# Designing a minibinder against DNA polymerase III subunit chi

The target is DNA polymerase III subunit chi from Comamonadaceae: MSQALALPTEVAFHFNAADKLQYAVRLLRKAYAKGARLHVLADAGLSGHLDAELWQSIPGDFVPHCLDMAAPSMLAQSPIVIGPSVLDVDPAVPILVNLDGQLPDPGRIGRYQRVIEVVSTGIQDRELARSRWRWYQSSGIVPVRHDVAAALSSGRRG

The starting binder is: MTEEEREEIEKVPKRVFKVGREAAKVAEAMGPDATEEDYRRLRELKSLYKSLQKKLARLEAKQ

A model of the two together, with the target as the first chain:
Amino acid sequence: MSQALALPTEVAFHFNAADKLQYAVRLLRKAYAKGARLHVLADAGLSGHLDAELWQSIPGDFVPHCLDMAAPSMLAQSPIVIGPSVLDVDPAVPILVNLDGQLPDPGRIGRYQRVIEVVSTGIQDRELARSRWRWYQSSGIVPVRHDVAAALSSGRRG
Amino acid sequence: MTEEEREEIEKVPKRVFKVGREAAKVAEAMGPDATEEDYRRLRELKSLYKSLQKKLARLEAKQ
Repeated sequence: MSQALALPTEVAFHFNAADKLQYAVRLLRKAYAKGARLHVLADAGLSGHLDAELWQSIPGDFVPHCLDMAAPSMLAQSPIVIGPSVLDVDPAVPILVNLDGQLPDPGRIGRYQRVIEVVSTGIQDRELARSRWRWYQSSGIVPVRHDVAAALSSGRRG
Repeated sequence: MTEEEREEIEKVPKRVFKVGREAAKVAEAMGPDATEEDYRRLRELKSLYKSLQKKLARLEAKQ
């Protein structure tokens, strides 16, 4: 029997994010509060915006992080690393949050246990997400859907 | 670059994230009744975090 590429054990598509950047900030705050260590895959522009937003947090909501070009000792200490090259960053972490429209490198994605694919409401972003969804399915993973709009509505009270 | 500076490059990131964890802890404990002293403490920790990152950037520019 031939072996498939190493793959994540869980993939979830968080779709209908009207503001991808603000959703990412909220997601990272929750993950950090739960003690998670994670990478965020994003192009340079979005990485810079996310970095700025995490510094602009209202008092009471600070999230420690660094960018993927940081020194190796920063990368090793940071609970969250953000950038276009995070799949190459050591040490490995269990969670990837993908904010980019492109499929993460198939040869490296298996280093993560969980992948969270964030999809905005934009037509092109949704089309790119459908391509990523099909790739995961063809690779033997059944992704889970998470409707951000529906979850936000039910979570507001709790 | 001196051996002392090389040791600082290894130590400063640990301090950065120790300060970052403390800032996050202070922030998490603040509620709707947070005082001006609570906000002042958080600002001080964020400022120190930023200052340590600048120190690391200066040390790394010497490599």

All structures and binding effects described here are predicted by computation, and none is measured in the laboratory.

## The first helix and the target's Phe62 region

The first design makes the replacement Pro13Leu in the binder's first helix, where proline rests against the target's Ser73 and Gln77. It is predicted to bind more tightly and becomes the working design. Leucine keeps these partners, and binder Glu60 gains contacts with the target's Pro72 and the backbone of Ser73. Leucine suits a helix better than proline does, which may help this end of the binder settle.

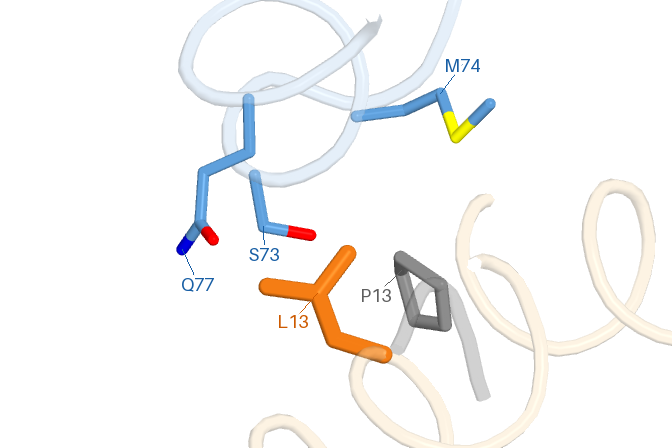
Pro13Leu beside the target's Ser73, Met74 and Gln77, with the old side chain in gray, the new one in orange and target residues in blue. Throughout, dashed lines are the polar contacts of just the one model drawn; a bond that most other predictions lack is treated as absent in the text.

Met30Phe and Lys46Trp are tried together. Met30, in the connecting loop, touches the target's Pro59, while Lys46, in the second helix, lies against Trp55 and Phe62 and hydrogen-bonds to the Trp55 backbone. The calculation strongly disfavors the pair and yields no reliable complex. Tryptophan may be a poor substitute for lysine's flexible chain and amino group, though either replacement could be responsible.

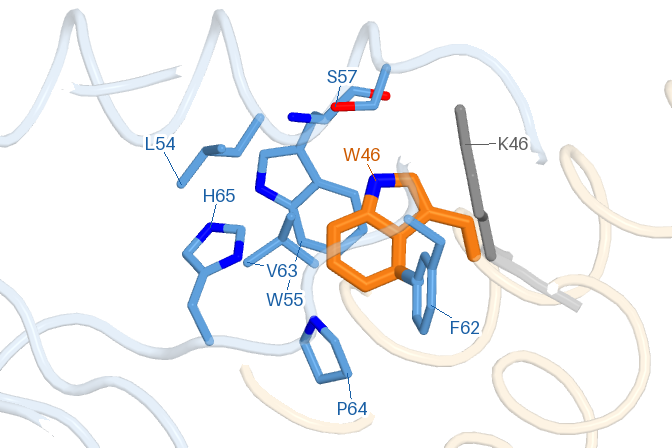
Lys46Trp near the target's Trp55, Phe62 and His65.

Phe17Leu changes a first-helix residue that covers the target's Met74, Gln77, Ser78 and Pro79, and Gln63Asn changes the binder's terminal residue, which has no lasting contact. This design is much more likely to bind, by the model, and both replacements are carried forward. Leu17 touches only Met74 and Gln77, but binder Leu13 now reaches Met74 and Leu56 reaches the target's Ala71. The smaller side chain may allow a closer fit, although its effect is not separated from that of Asn63.

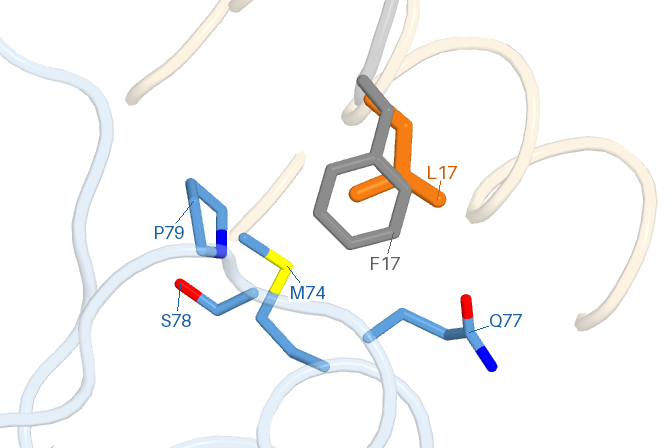
Phe17Leu with the target's Met74, Gln77, Ser78 and Pro79.

The next design combines Gly20Val and Tyr49Phe. Gly20 only grazes the target's Phe62 and Pro64; Tyr49, on the second helix, contacts Trp55, Phe62, Pro64 and Met74 and hydrogen-bonds to the His65 backbone. Predicted binding is much weaker. Phe49 keeps the packing but lacks that bond. Val20 gains contacts with the target's Tyr32, Pro64 and Pro79, while binder Leu13 and Leu17 lose Met74. Valine may wedge the first helix away, and the missing hydroxyl may also matter.

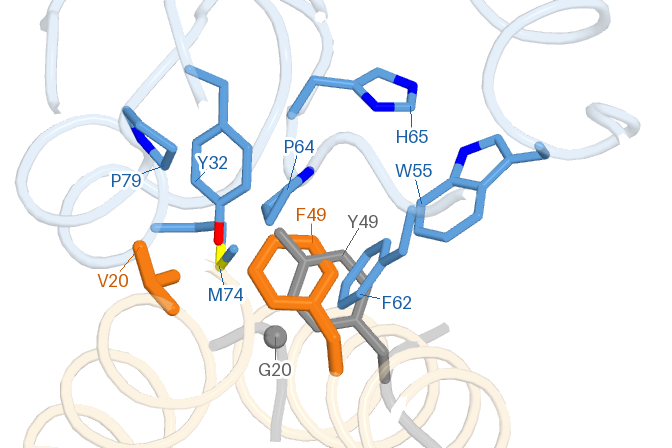
Tyr49Phe and Gly20Val among the target's Tyr32, Trp55, Phe62, Pro64 and His65.

Ala24Gly removes a methyl group that meets the target's Tyr32 and Pro64, and Ala29Ser alters a first-helix position with no stable contact. The design is about as likely to bind, by the model, and is not adopted. Gly24 only brushes the target, suggesting that the methyl group contributes little.

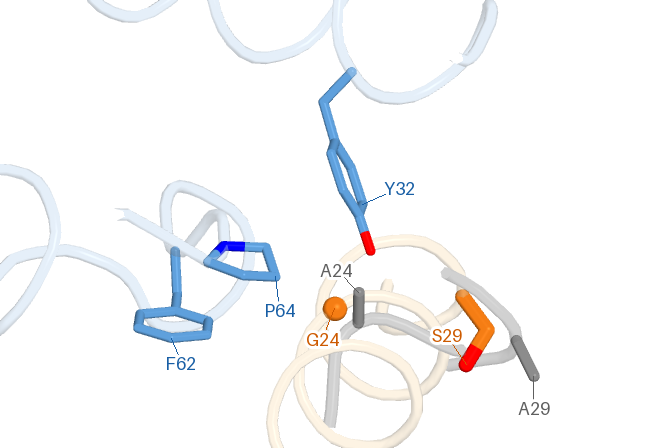
Ala24Gly and Ala29Ser, with the target's Tyr32, Phe62 and Pro64.

## The second helix from Trp55 to Met74 of the target

Tyr49Met is paired with Glu60Tyr. Tyr49 holds the contacts described above, and Glu60 touches the target's Ala71 and Pro72 while hydrogen-bonding to the backbone and side chain of Ser73. The pair is heavily disfavored by the calculation, with no dependable binding arrangement. Losing both a broad aromatic surface and a carboxylate is a plausible cause.

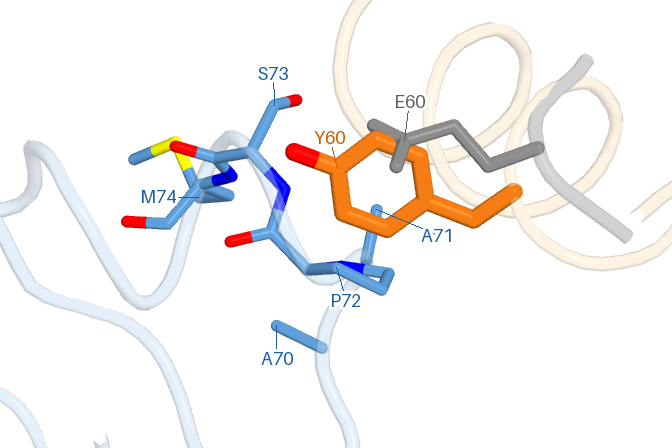
Glu60Tyr, overlaid on the earlier design's pose, near the target's Ala71, Pro72 and Ser73.

Ala27Glu, Lys50Arg and Glu60Ile follow. Ala27 lightly touches the target's Gly60 and Phe62, Lys50 lies against Trp55, and Glu60 bonds to Ser73. The design is far less likely to bind, by the model, and its placement is uncertain. An isoleucine side chain cannot hydrogen-bond to Ser73, but the other replacements may share the cost.

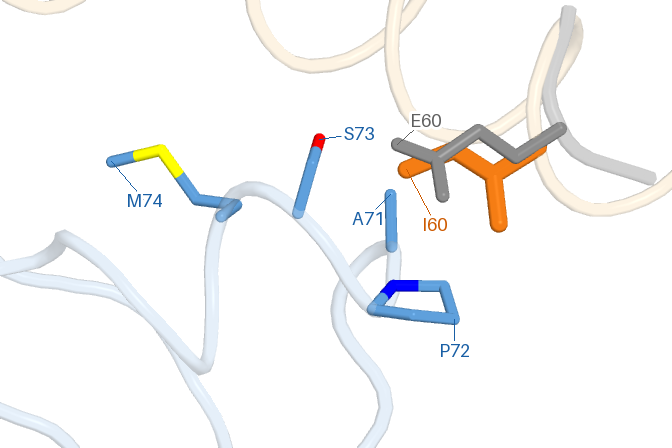
Glu60Ile, overlaid on the earlier design's pose, beside the target's Ala71, Pro72, Ser73 and Met74.

Leu56Lys alone changes a residue that sits against the target's Ala71 and Met74. The calculation strongly disfavors it and finds no convincing complex. A charged group is probably costly beside these nonpolar side chains.

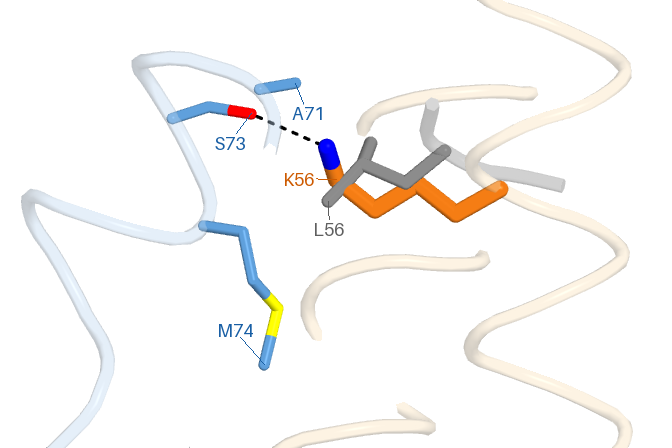
Leu56Lys with the target's Ala71, Ser73 and Met74.

Lys46Arg and Gln53Lys are made together. Lys46 contacts the target's Trp55 and Phe62, while Gln53 bonds to the His65 backbone and touches Met74. The design is predicted to bind much more weakly. Arg46 retains lysine's contacts and Lys53 retains the backbone bond, but binder residues 49 and 53 both lose Met74. Poorer coverage of that methionine may contribute, though the contact changes are modest for so large an effect.

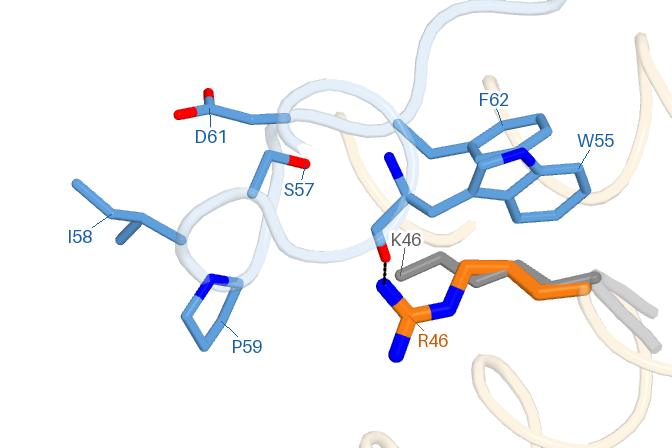
Lys46Arg near the target's Trp55, Ile58, Asp61 and Phe62.

Ala24Glu, Tyr39Glu and Leu56Val replace residues that touch, respectively, the target's Tyr32 and Pro64, its Pro59, and its Ala71 and Met74. This design is less likely to bind, by the model. Glu24 gains a hydrogen bond to Tyr32 but loses Pro64, Glu39 still meets Pro59, and Val56 keeps only Met74. Binder Lys46 and Tyr49 also lose their bonds to the target backbone, so the new bond apparently fails to offset a looser interface.

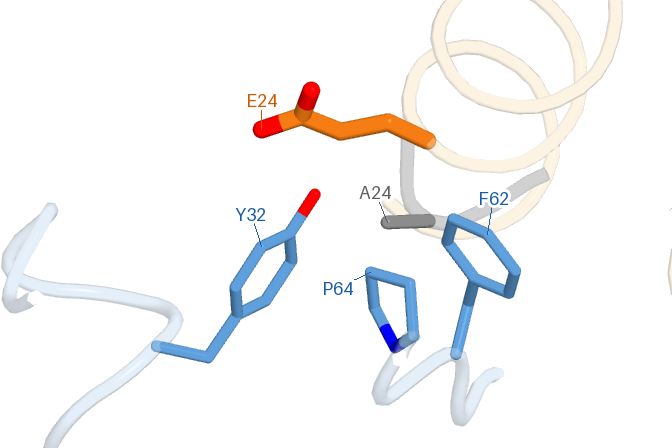
Ala24Glu with the target's Tyr32, Phe62 and Pro64.

## The target's Ala70 to Gln77 patch and Pro59 loop

Leu17Tyr replaces the leucine that touches the target's Met74 and Gln77. Predicted binding is far weaker. Tyr17 makes no persistent contact, binder Leu13 loses Met74, and Leu56 loses the target's Ala71. This undoes the contacts gained when Phe17 became leucine, suggesting that an aromatic ring fits less well here.

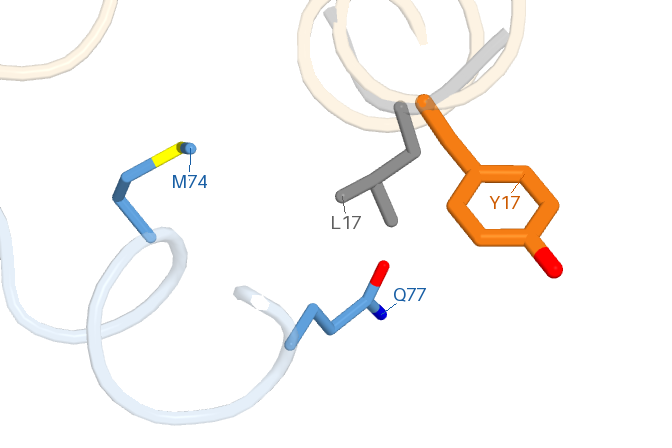
Leu17Tyr beside the target's Met74 and Gln77.

Val26Leu and Pro32Asp change binder positions without lasting target contacts, while Ala57Val enlarges a second-helix residue that just reaches the target's Ala71. The combination is favored by the calculation and becomes the working design. Val57 rests on the target's Ala70 and Ala71, and binder Lys46 gains a bond to the target's Ile58 backbone, although Leu13 and Leu17 lose Met74. Added nonpolar packing is a likely benefit, but the other replacements could help by adjusting the binder's fold.

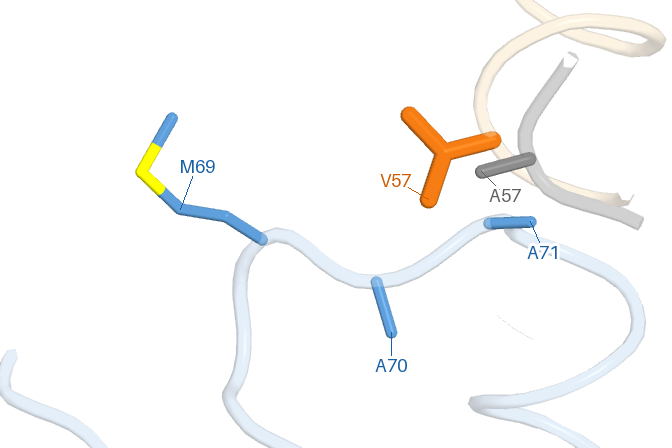
Ala57Val with the target's Met69, Ala70 and Ala71.

Glu5Asp, Leu13His and Tyr39Lys come next. Glu5 has no stable contact, Leu13 touches the target's Ser73 and Gln77, and Tyr39 covers its Pro59 and Gly60. By the model, the design is much less likely to bind. His13 keeps only Ser73, Lys39 keeps only Pro59, and binder Glu60 loses its bond to the Ser73 backbone. The more polar side chains may pack less well at both ends of the interface.

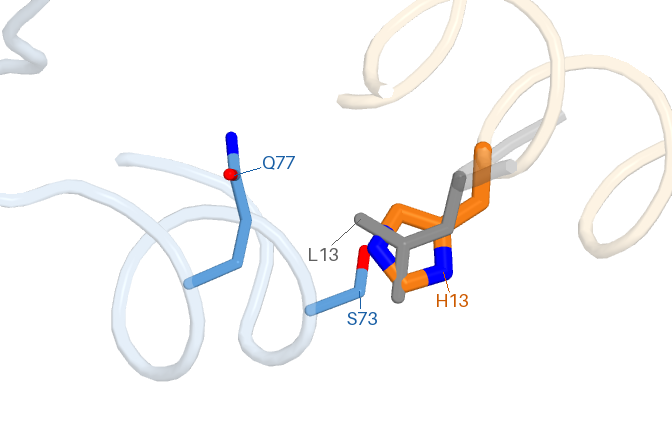
Leu13His near the target's Ser73 and Gln77.

Another design combines Leu17Gln, Lys46Arg and Glu60Leu. Leu17 touches the target's Gln77, Lys46 now bonds to the backbone of Trp55, Ile58 and Asp61, and Glu60 bonds to Ser73. The calculation strongly disfavors the set and cannot place it reliably. Leucine cannot replace the carboxylate's bonds, and arginine may fit the backbone site less well than lysine, but their effects cannot be separated from that of Gln17.

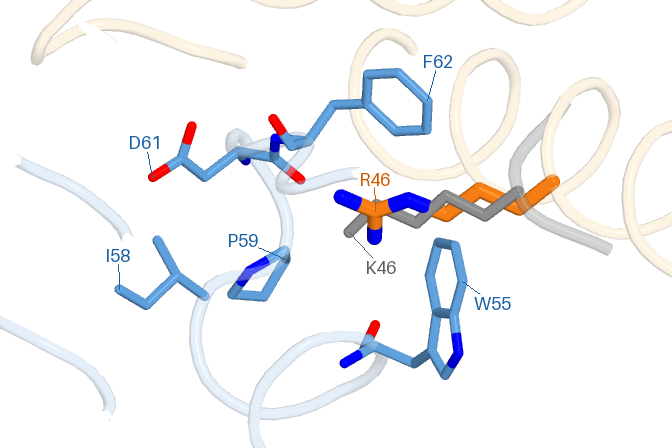
Lys46Arg, overlaid on the earlier design's pose, with the target's Trp55, Ile58, Asp61 and Phe62.

Tyr39Trp, Leu42Phe and Leu56Phe enlarge second-helix residues that touch, respectively, the target's Pro59 and Gly60, its Gly60 and Asp61, and its Met74. Binding is far less likely, by the model, and no well-defined complex emerges. The larger rings may crowd surfaces that already fit closely.

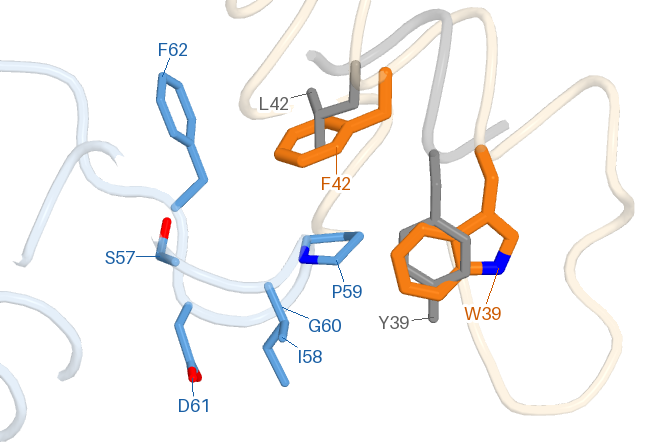
Leu42Phe and Tyr39Trp along the target's Pro59, Gly60, Asp61 and Phe62.

Leu56Glu alone replaces the leucine against the target's Met74. It is predicted to bind much more weakly. Glu56 still touches Met74 and gains a hydrogen bond to Ser73, but binder Val57 loses the target's Ala71, and Glu60 loses Pro72 and its bond to the Ser73 backbone. Together with Leu56Lys, this suggests that the position tolerates charge of either sign poorly.

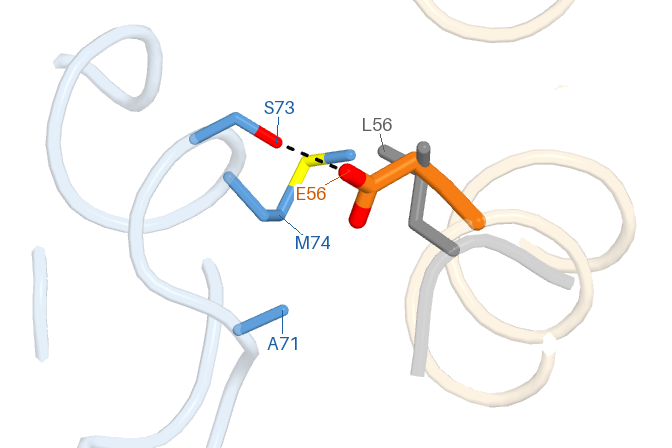
Leu56Glu beside the target's Ala71, Ser73 and Met74.

## What the target favors

The best design carries Pro13Leu, Phe17Leu, Val26Leu, Pro32Asp, Ala57Val and Gln63Asn. It is predicted to bind much more tightly than the starting binder, with a confidently modelled interface.

Its sequence is: MTEEEREEIEKVLKRVLKVGREAAKLAEAMGDDATEEDYRRLRELKSLYKSLQKKLVRLEAKN

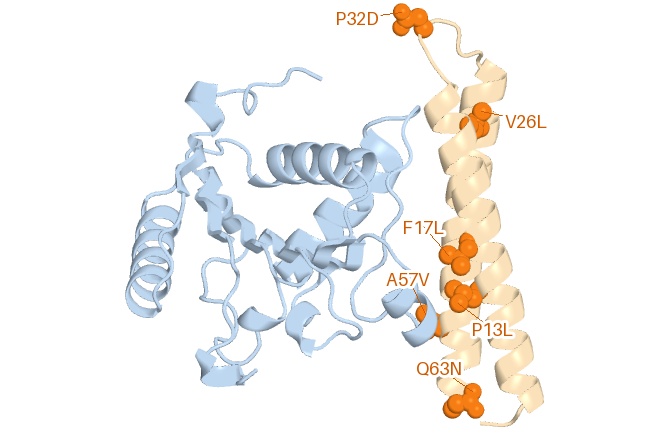
The final complex, with the target in pale blue, the binder in pale orange and the side chains that differ from the start as orange spheres.

The predictions favor moderately sized aliphatic side chains around the target's Ala70 to Gln77 patch: binder Leu13 and Leu17 against Gln77, Val16 and Leu56 against Met74, and Val57 against Ala70 and Ala71. The evidence is most direct at positions 13, 17 and 56, where single replacements are tested.

They also favor keeping binder Tyr49 against the target's Trp55, Phe62 and Pro64, and Tyr39 and Leu42 along the loop from Pro59 to Asp61. The polar anchors are binder Lys46 at the backbone of Trp55, Ile58 and Asp61, Gln53 at the His65 backbone, and Glu60 at Ser73. These residues are changed only in combinations, so their individual importance is less certain.

The calculations disfavor charge at binder position 56 and an aromatic ring at 17, and they give no support to added bulk at 20, 39 or 42. New hydrogen bonds bring no predicted gain in the designs where they come at the expense of existing packing and backbone contacts.